# Mutating a minibinder against a Cohnella BclA C-terminal domain-containing protein

The starting design is a 66-residue minibinder modelled against a BclA C-terminal domain-containing protein from Cohnella sp. CIP 111063. All structures and binding outcomes described here are computed, not measured.

Target sequence: MALVTGASYNQDPGVGRGYFSSFEPLGTNGTVQINNSNVPVRLVITRYGGLPPFEVDIPGNSTFAVSINHIQTIGVLNIGGLIASGSVNLFIPE

Starting design: MRIELTVFDDERREKLIFEADEKGRVYDNGEKIALVKKSDDDYILINMSKDNLEKLGGLNVKIREV

Modelled complex:
């Protein structure tokens, strides 16, 4: 198990921030995890290789994980009306 | 579908095997603990409450199909 990055987020309503960018043209394969507090957020993962962005709305008080290939960027957008908080982590295989 | 959850923190790690039903629901001791969705090989998703993750013994989770 290898953590590539882990970050805490604390974002005002409507604020989106990026927490990871890959410098490799084929991107990073791994598992992206969100531990979200009580305010809904949108996870946005852009991908290399002409693949469409992965987007999912994550409800409050939940954990969400996605195993996904060709990661270019990982971002979190506060889609709620209050300050959103939580953590975003990227784990690679092995 | 059959999934492996790796539930972990810096000091400990557990691998747990669960069976998801045809609607992606995962049960532990008769209680629904998660919802799993698989897309055409692009990704595998899991959604669970923070309380259920903590009950499984960790702060972090990885998923793979087995």
């Amino acid at each position: 198990m290898a953590l590539v990055t882990g970050a805490s987020y604390n974002q005002d309503p409507g604020v989106g921030r990026g927490y990871f960018s890959s410098f490799e043209p084929l991107g990073t394969n791994g598992t992206v995890q969100i531990n979200n507090s009580n305010v809904p957020v949108r996870l946005v993962i852009t991908r290399y290789g002409g693949l469409p962005p992965f987007e999912v709305d994550i409800p409050g008080n939940s954990t969400f994980a996605v195993s996904i290939n060709h990661i270019q960027t990982i971002g979190v957008l506060n889609i709620g009306g209050l300050i959103a908080s939580g953590s975003v982590n990227l784990f690679i295989p092995e | 579908m059959r999934i492996e959850l790796t539930v972990f923190d810096d000091e400990r790690r557990e691998k747990l095997i669960f069976e998801a039903d045809e609607k992606g629901r995962v049960y532990d001791n008769g209680e629904k603990i998660a919802l799993v969705k698989k897309s055409d090989d692009d990704y595998i998703l899991i959604n669970m409450s923070k309380d259920n993750l903590e009950k499984l013994g960790g702060l972090n989770v990885k998923i793979r199909e087995v």

The binder's fifth strand pairs with a target strand, with backbone hydrogen bonds from Ile44, Ile46 and Met48 to target Ser67, Ala65 and Thr63. Between them, binder Tyr43, Leu45 and Asn47 cover a hydrophobic patch of target Phe54, Phe64, Val66 and Ile68. The sixth strand hydrogen-bonds to target Gln33 and Ser67, while binder Phe8 rests against target Met1 and Phe91.

## D41E and I63P

With D41E and I63P, predicted affinity increases, making this mutant the running best. Binder loop position 41 has no lasting target contact either way, and Pro63 keeps the backbone hydrogen bond to target Ser67. Proline may help by restricting the backbone, though its effect is not isolated.

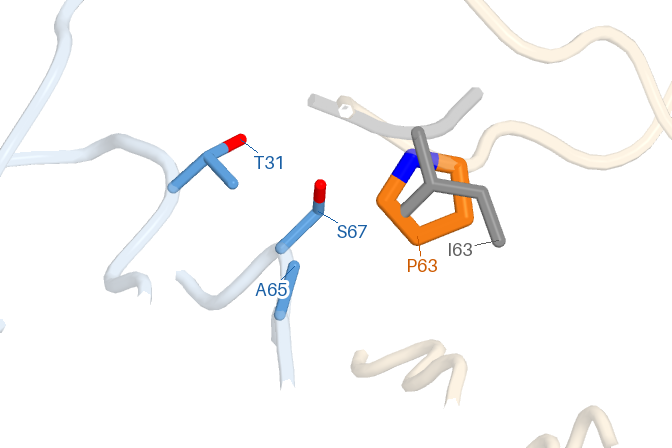
I63P beside target Thr31, Ala65 and Ser67, with the old side chain gray, the new one orange and target residues blue. Only one of the repeated predictions is pictured each time, with dashes for its possible hydrogen bonds; the discussion ignores those that don't recur across predictions.

## N60K and P63I

N60K with P63I is predicted to be deleterious. Binder Lys60 retains target Phe91 and adds packing against target Gln33, but binder Val61 loses its backbone hydrogen bond to that glutamine. This loss may outweigh the gains, which include new contacts by binder Lys50.

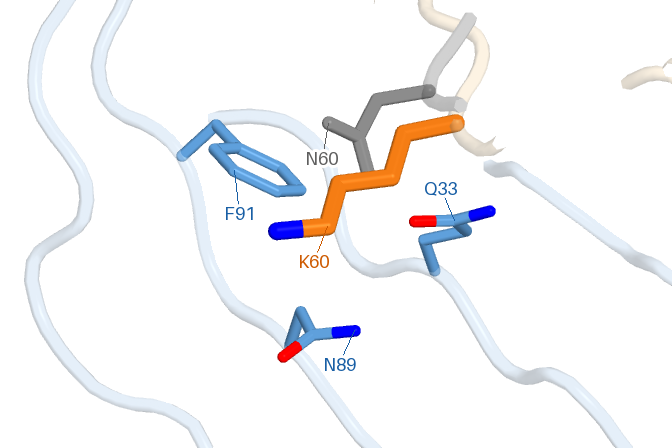
N60K with target Gln33, Asn89 and Phe91.

## F8L and N60T

The calculation strongly disfavors F8L with N60T and finds no reliable placement for the mutant. Binder Phe8 and Asn60 both touch target Phe91 in the running best, so shrinking them together may leave that ring poorly covered.

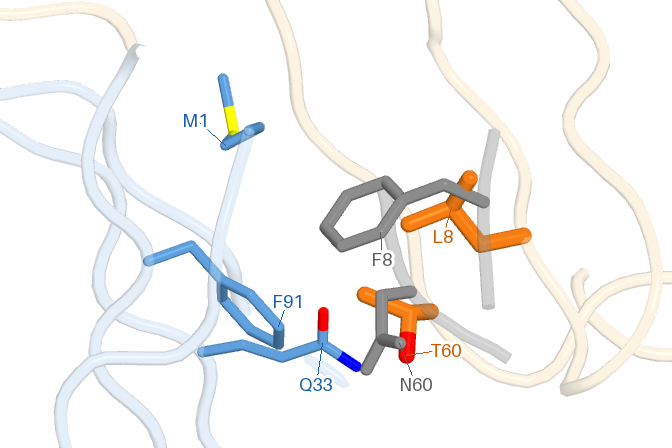
N60T and F8L near target Met1, Gln33 and Phe91.

## E41M, D42G, N60Q and P63I

Together, E41M, D42G, N60Q and P63I are expected to reduce affinity sharply. The mutant's position is uncertain, so its contacts offer no explanation. Binder Asp42 only grazes target Ser67 and Ile68, but introducing glycine there while removing Pro63 could loosen both interface strands.

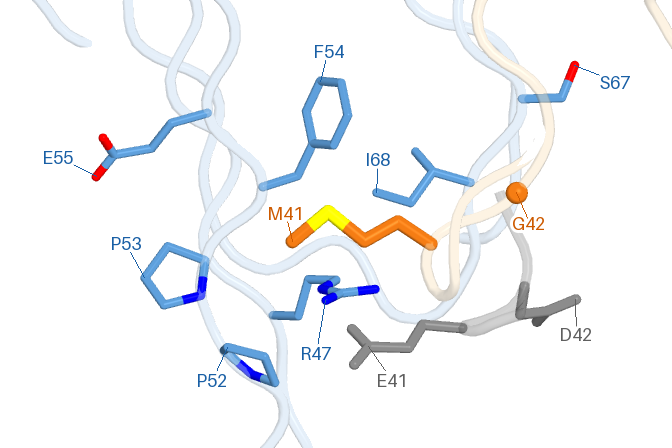
E41M and D42G, overlaid on the earlier pose, with target Arg47, Phe54, Ser67 and Ile68 among the residues drawn.

## I46V and L59D

The predicted effect of I46V with L59D is positive, and both are carried forward. Binder Val46 preserves the backbone pairing and packing with target Ala65, as suits a strand-favoring, beta-branched residue. Binder Asp59 keeps the backbone bond to target Gln33. These unchanged contacts do not explain the gain.

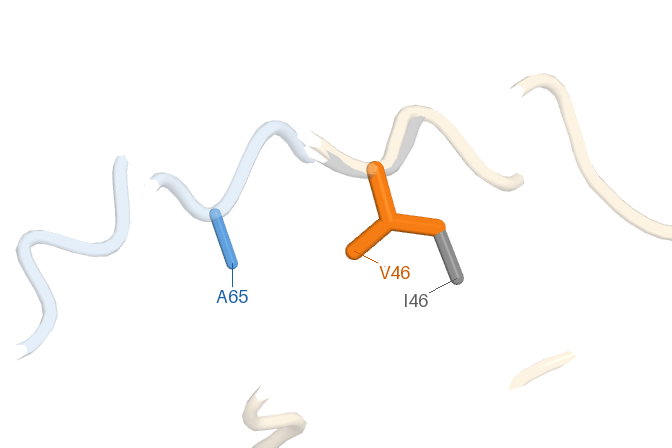
I46V against target Ala65.

## R13L and M48K

Predicted affinity decreases steeply with R13L and M48K, and no dependable complex emerges. In the running best, binder Arg13 merely brushes target Met1, whereas Met48 pairs with target Thr63. Lysine could make the same backbone bond, so its charge, or the loss of Arg13, may be responsible.

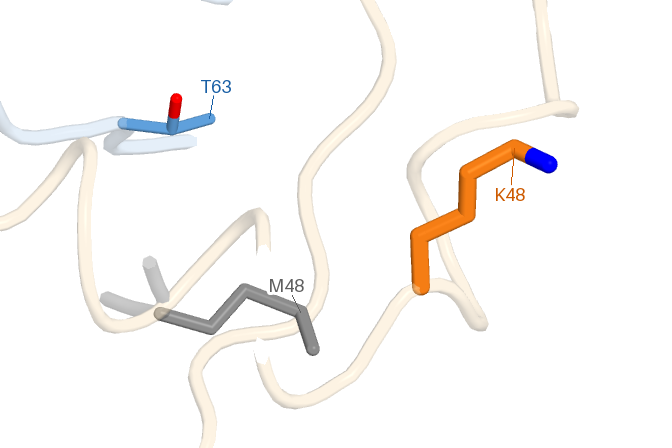
M48K beside target Thr63, superimposed on the earlier pose.

## R13G and D42E

R13G with D42E is predicted to be highly deleterious, leaving the binding mode unresolved. Binder Asp42 forms a salt bridge with target Arg47 in the running best. Glutamate keeps the charge but may misplace it, and glycine may destabilize the binder's second strand.

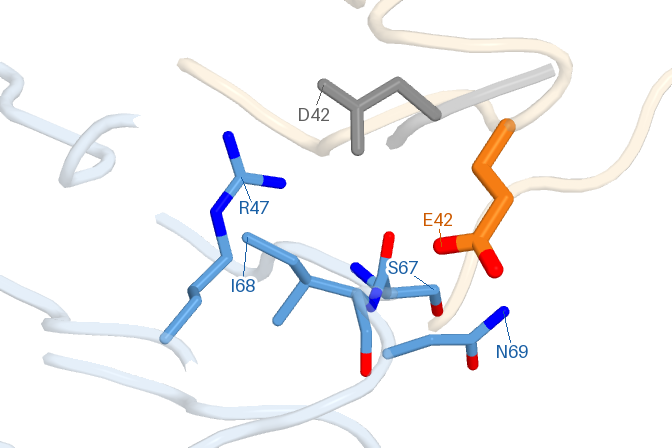
D42E, placed on the earlier pose, near target Arg47, Ser67, Ile68 and Asn69.

## F8Y and Y43F

F8Y and Y43F have a large negative predicted effect, with no trustworthy pose. The pair adds a hydroxyl to the binder ring facing target Met1 and Phe91 and removes one from the ring facing target Phe54, Val66 and Ile68. Burying a hydroxyl can be costly, but either mutation could be at fault.

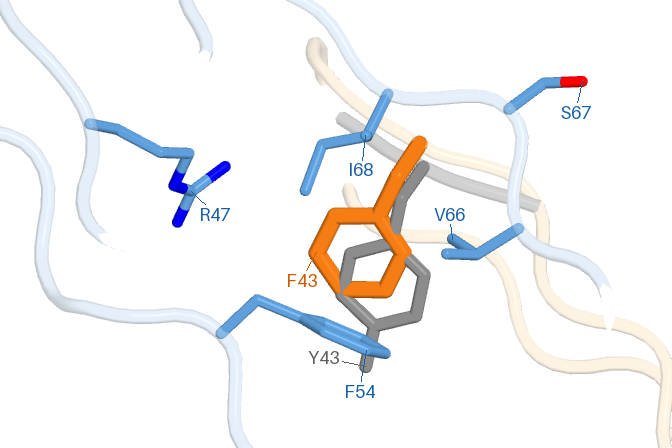
Y43F among target Arg47, Phe54, Val66, Ser67 and Ile68.

## F8L, Y43W, L45F and N47G

Combining F8L, Y43W, L45F and N47G is expected to reduce affinity greatly. The mutant cannot be placed reliably. Larger side chains at binder positions 43 and 45 may crowd target Phe54 and Val66, while Gly47 removes a side chain that meets target Phe64.

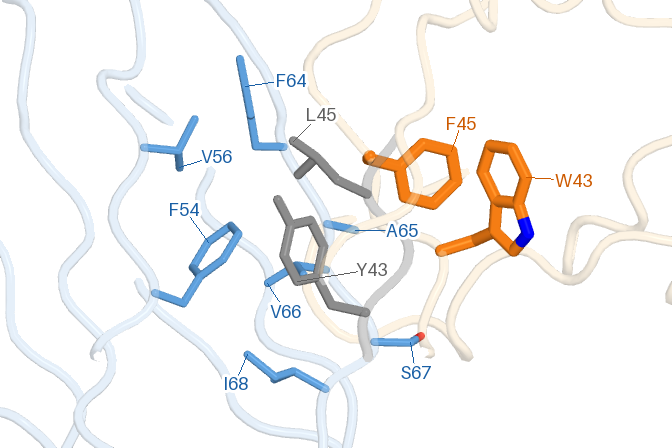
L45F and Y43W, overlaid on the earlier pose, with target residues including Phe54, Phe64, Val66 and Ile68.

## K62Q

K62Q is predicted to be beneficial and joins the running best. Binder Gln62 keeps target Met1 and adds packing against target Thr31, while binder Leu45 regains target Phe54. A neutral side chain plausibly suits these uncharged neighbors better than lysine.

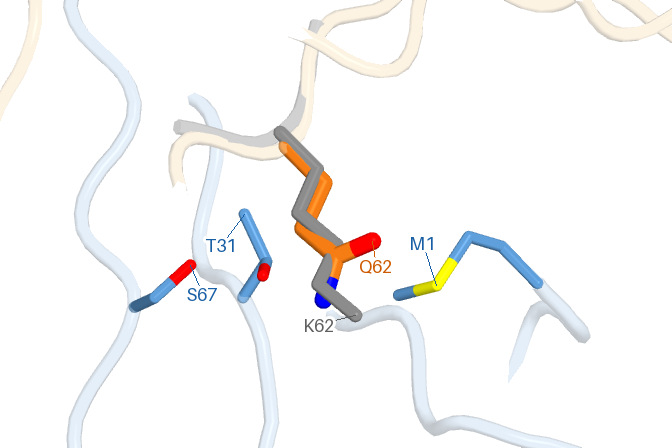
K62Q with target Met1, Thr31 and Ser67.

## R13W and Q62Y

R13W with Q62Y is heavily disfavored by the calculation, which yields no convincing complex. Binder Gln62 lies against target Met1 and Thr31, and Arg13 skims target Met1 and Glu94. Two aromatic rings may be too bulky for this corner.

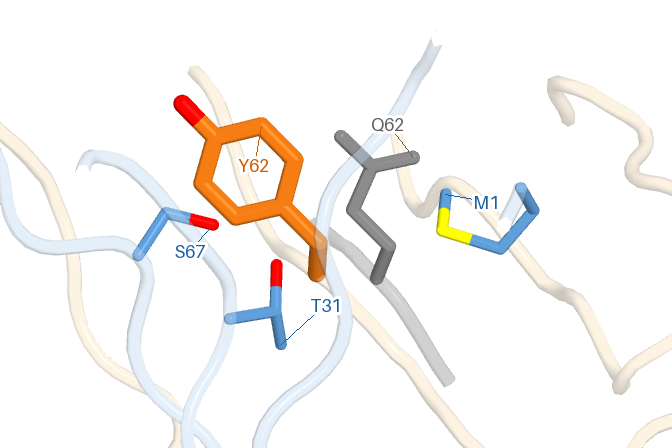
Q62Y with target Met1, Thr31 and Ser67.

## N47L

With N47L alone, predicted affinity decreases sharply. Binder Asn47 rests on target Phe64, seemingly a good partner for leucine, yet the mutant has no well-defined placement. Leucine may not fit among the surrounding side chains of this design.

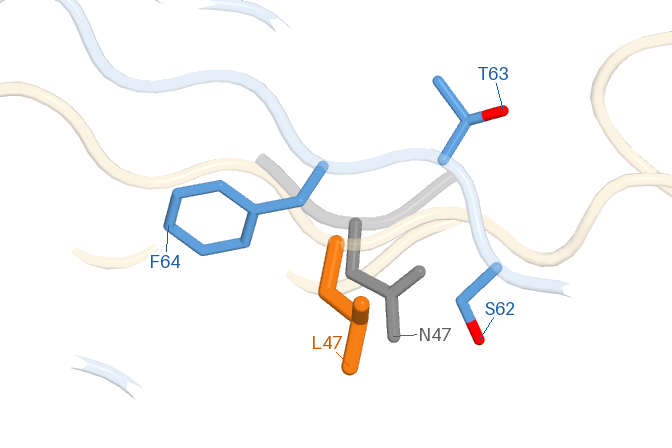
N47L beside target Ser62, Thr63 and Phe64.

## L45G

L45G is expected to enhance affinity and is retained. Binder Leu45 covers target Phe54, Phe64 and Val66, whereas glycine hardly reaches the surface. Binder Lys37 now lies against target Phe54 and Val56, and binder Asn47 trades target Phe64 for a hydrogen bond to target Ser62. Glycine usually weakens a strand, but here the freed space seems to let neighbors settle better.

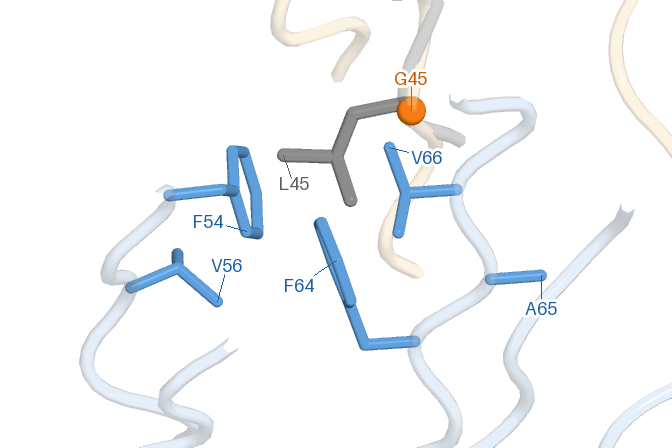
L45G over target Phe54, Val56, Phe64, Ala65 and Val66.

## N47L, N60K, V61I and Q62V

The calculation favors N47L, N60K, V61I and Q62V together, giving a new running best. Binder Leu47 exchanges hydrogen bonds to target Ser62 and Thr63 for nonpolar contact with target Pro59 and Phe64. Binder positions 60 to 62 keep most contacts, and Lys50 gains a backbone bond to target Asn61. Gly45 may provide room that Leu47 previously lacked, although the accompanying mutations could also account for the difference.

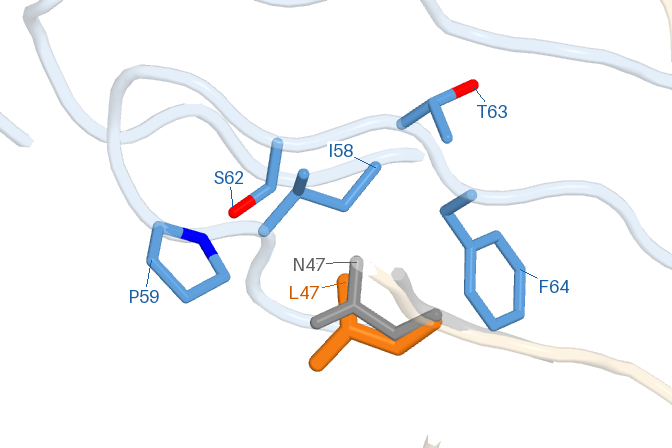
N47L amid target Ile58, Pro59, Ser62, Thr63 and Phe64.

## I44V

I44V is predicted to be neutral and is not adopted. Either binder residue pairs with target Ser67 through the backbone, so isoleucine's extra carbon appears to matter little.

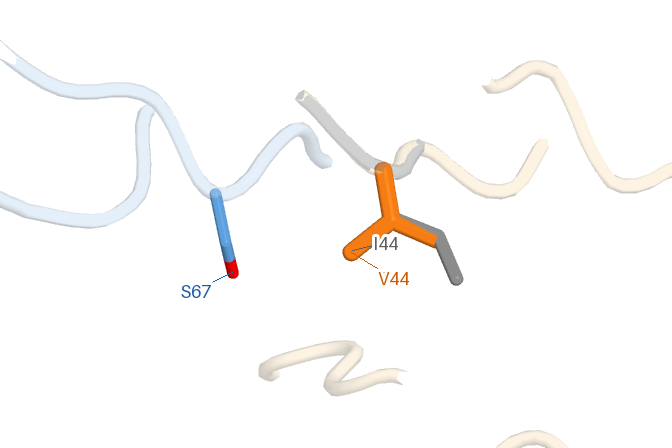
I44V opposite target Ser67.

## R13Q, D42S, Y43I and P63L

The predicted effect of R13Q, D42S, Y43I and P63L is strongly negative. Binder Ser42 loses the salt bridge to target Arg47, Ile43 no longer reaches target Val66, and Leu63 lacks the backbone bond to target Ser67. Binder Asp40 takes over the salt bridge, apparently without making up for the losses.

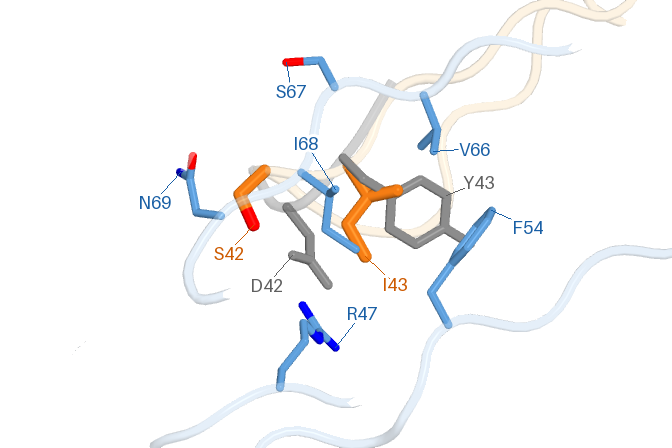
Y43I and D42S with target Arg47, Phe54, Val66, Ser67, Ile68 and Asn69.

## L47N and P63I

L47N with P63I is expected to reduce affinity substantially. Binder Asn47 recovers its hydrogen bonds but gives up target Pro59 and Phe64, while binder Ile63 loses packing against target Ala65. Binder Asp59 also loses its bond to target Gln33. The recovered polar contacts seem a poor exchange in this setting.

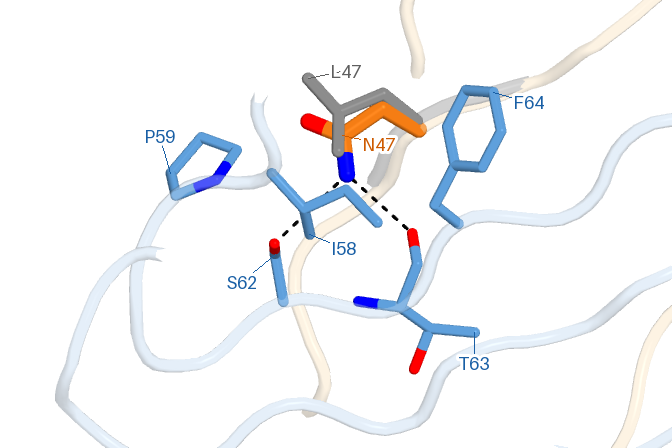
L47N amid target Ile58, Pro59, Ser62, Thr63 and Phe64.

## Y43M

Y43M leaves predicted affinity about the same, so tyrosine stays. Binder Met43 covers target Phe54, Val66 and Ile68 just as tyrosine does, suggesting that a ring is not essential. The salt bridge to target Arg47 passes from binder Asp42 to Asp40.

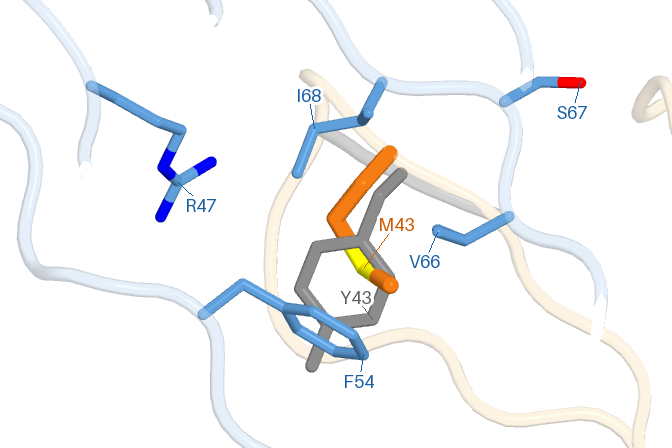
Y43M among target Arg47, Phe54, Val66, Ser67 and Ile68.

## The final design and what the target wants

The best design overall carries D41E, L45G, I46V, N47L, L59D, N60K, V61I, K62V and I63P. Its predicted affinity is far higher than that of the start, and its interface is modelled with confidence.

Final sequence: MRIELTVFDDERREKLIFEADEKGRVYDNGEKIALVKKSDEDYIGVLMSKDNLEKLGGDKIVPREV

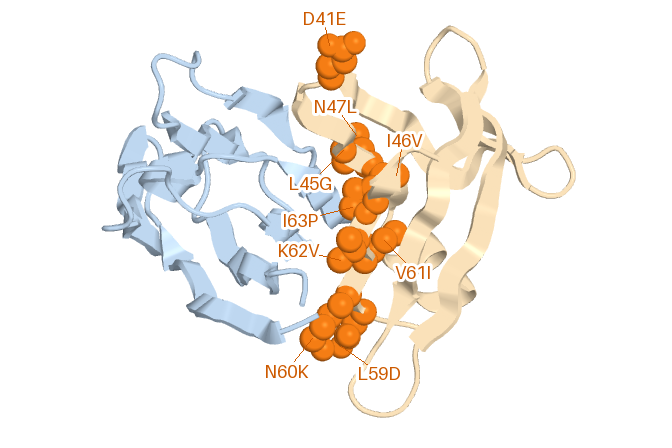
The final complex, with the target pale blue, the binder pale orange and side chains that differ from the start as orange spheres.

The predictions favor a binder that pairs its backbone at positions 44, 46, 48 and 50 with target Ser67, Ala65, Thr63 and Asn61. Isoleucine or valine serves at 44 and 46. The target's hydrophobic patch is best matched by tyrosine or methionine at binder position 43, glycine at 45 and leucine at 47, with that leucine favored only in designs containing Gly45. A binder aspartate near target Arg47 supplies a complementary charge.

On the sixth strand, the favored designs make backbone bonds from positions 59 and 61 to target Gln33 and present a modest, neutral side chain at 62 to target Met1 and Thr31. They also keep binder Phe8, Arg13, Asp42, Met48 and Pro63. Every mutant replacing one of these is disfavored, although none is changed alone. The predictions argue against adding several bulky rings at once, and against assuming that a substitution will behave the same way once its neighbors change.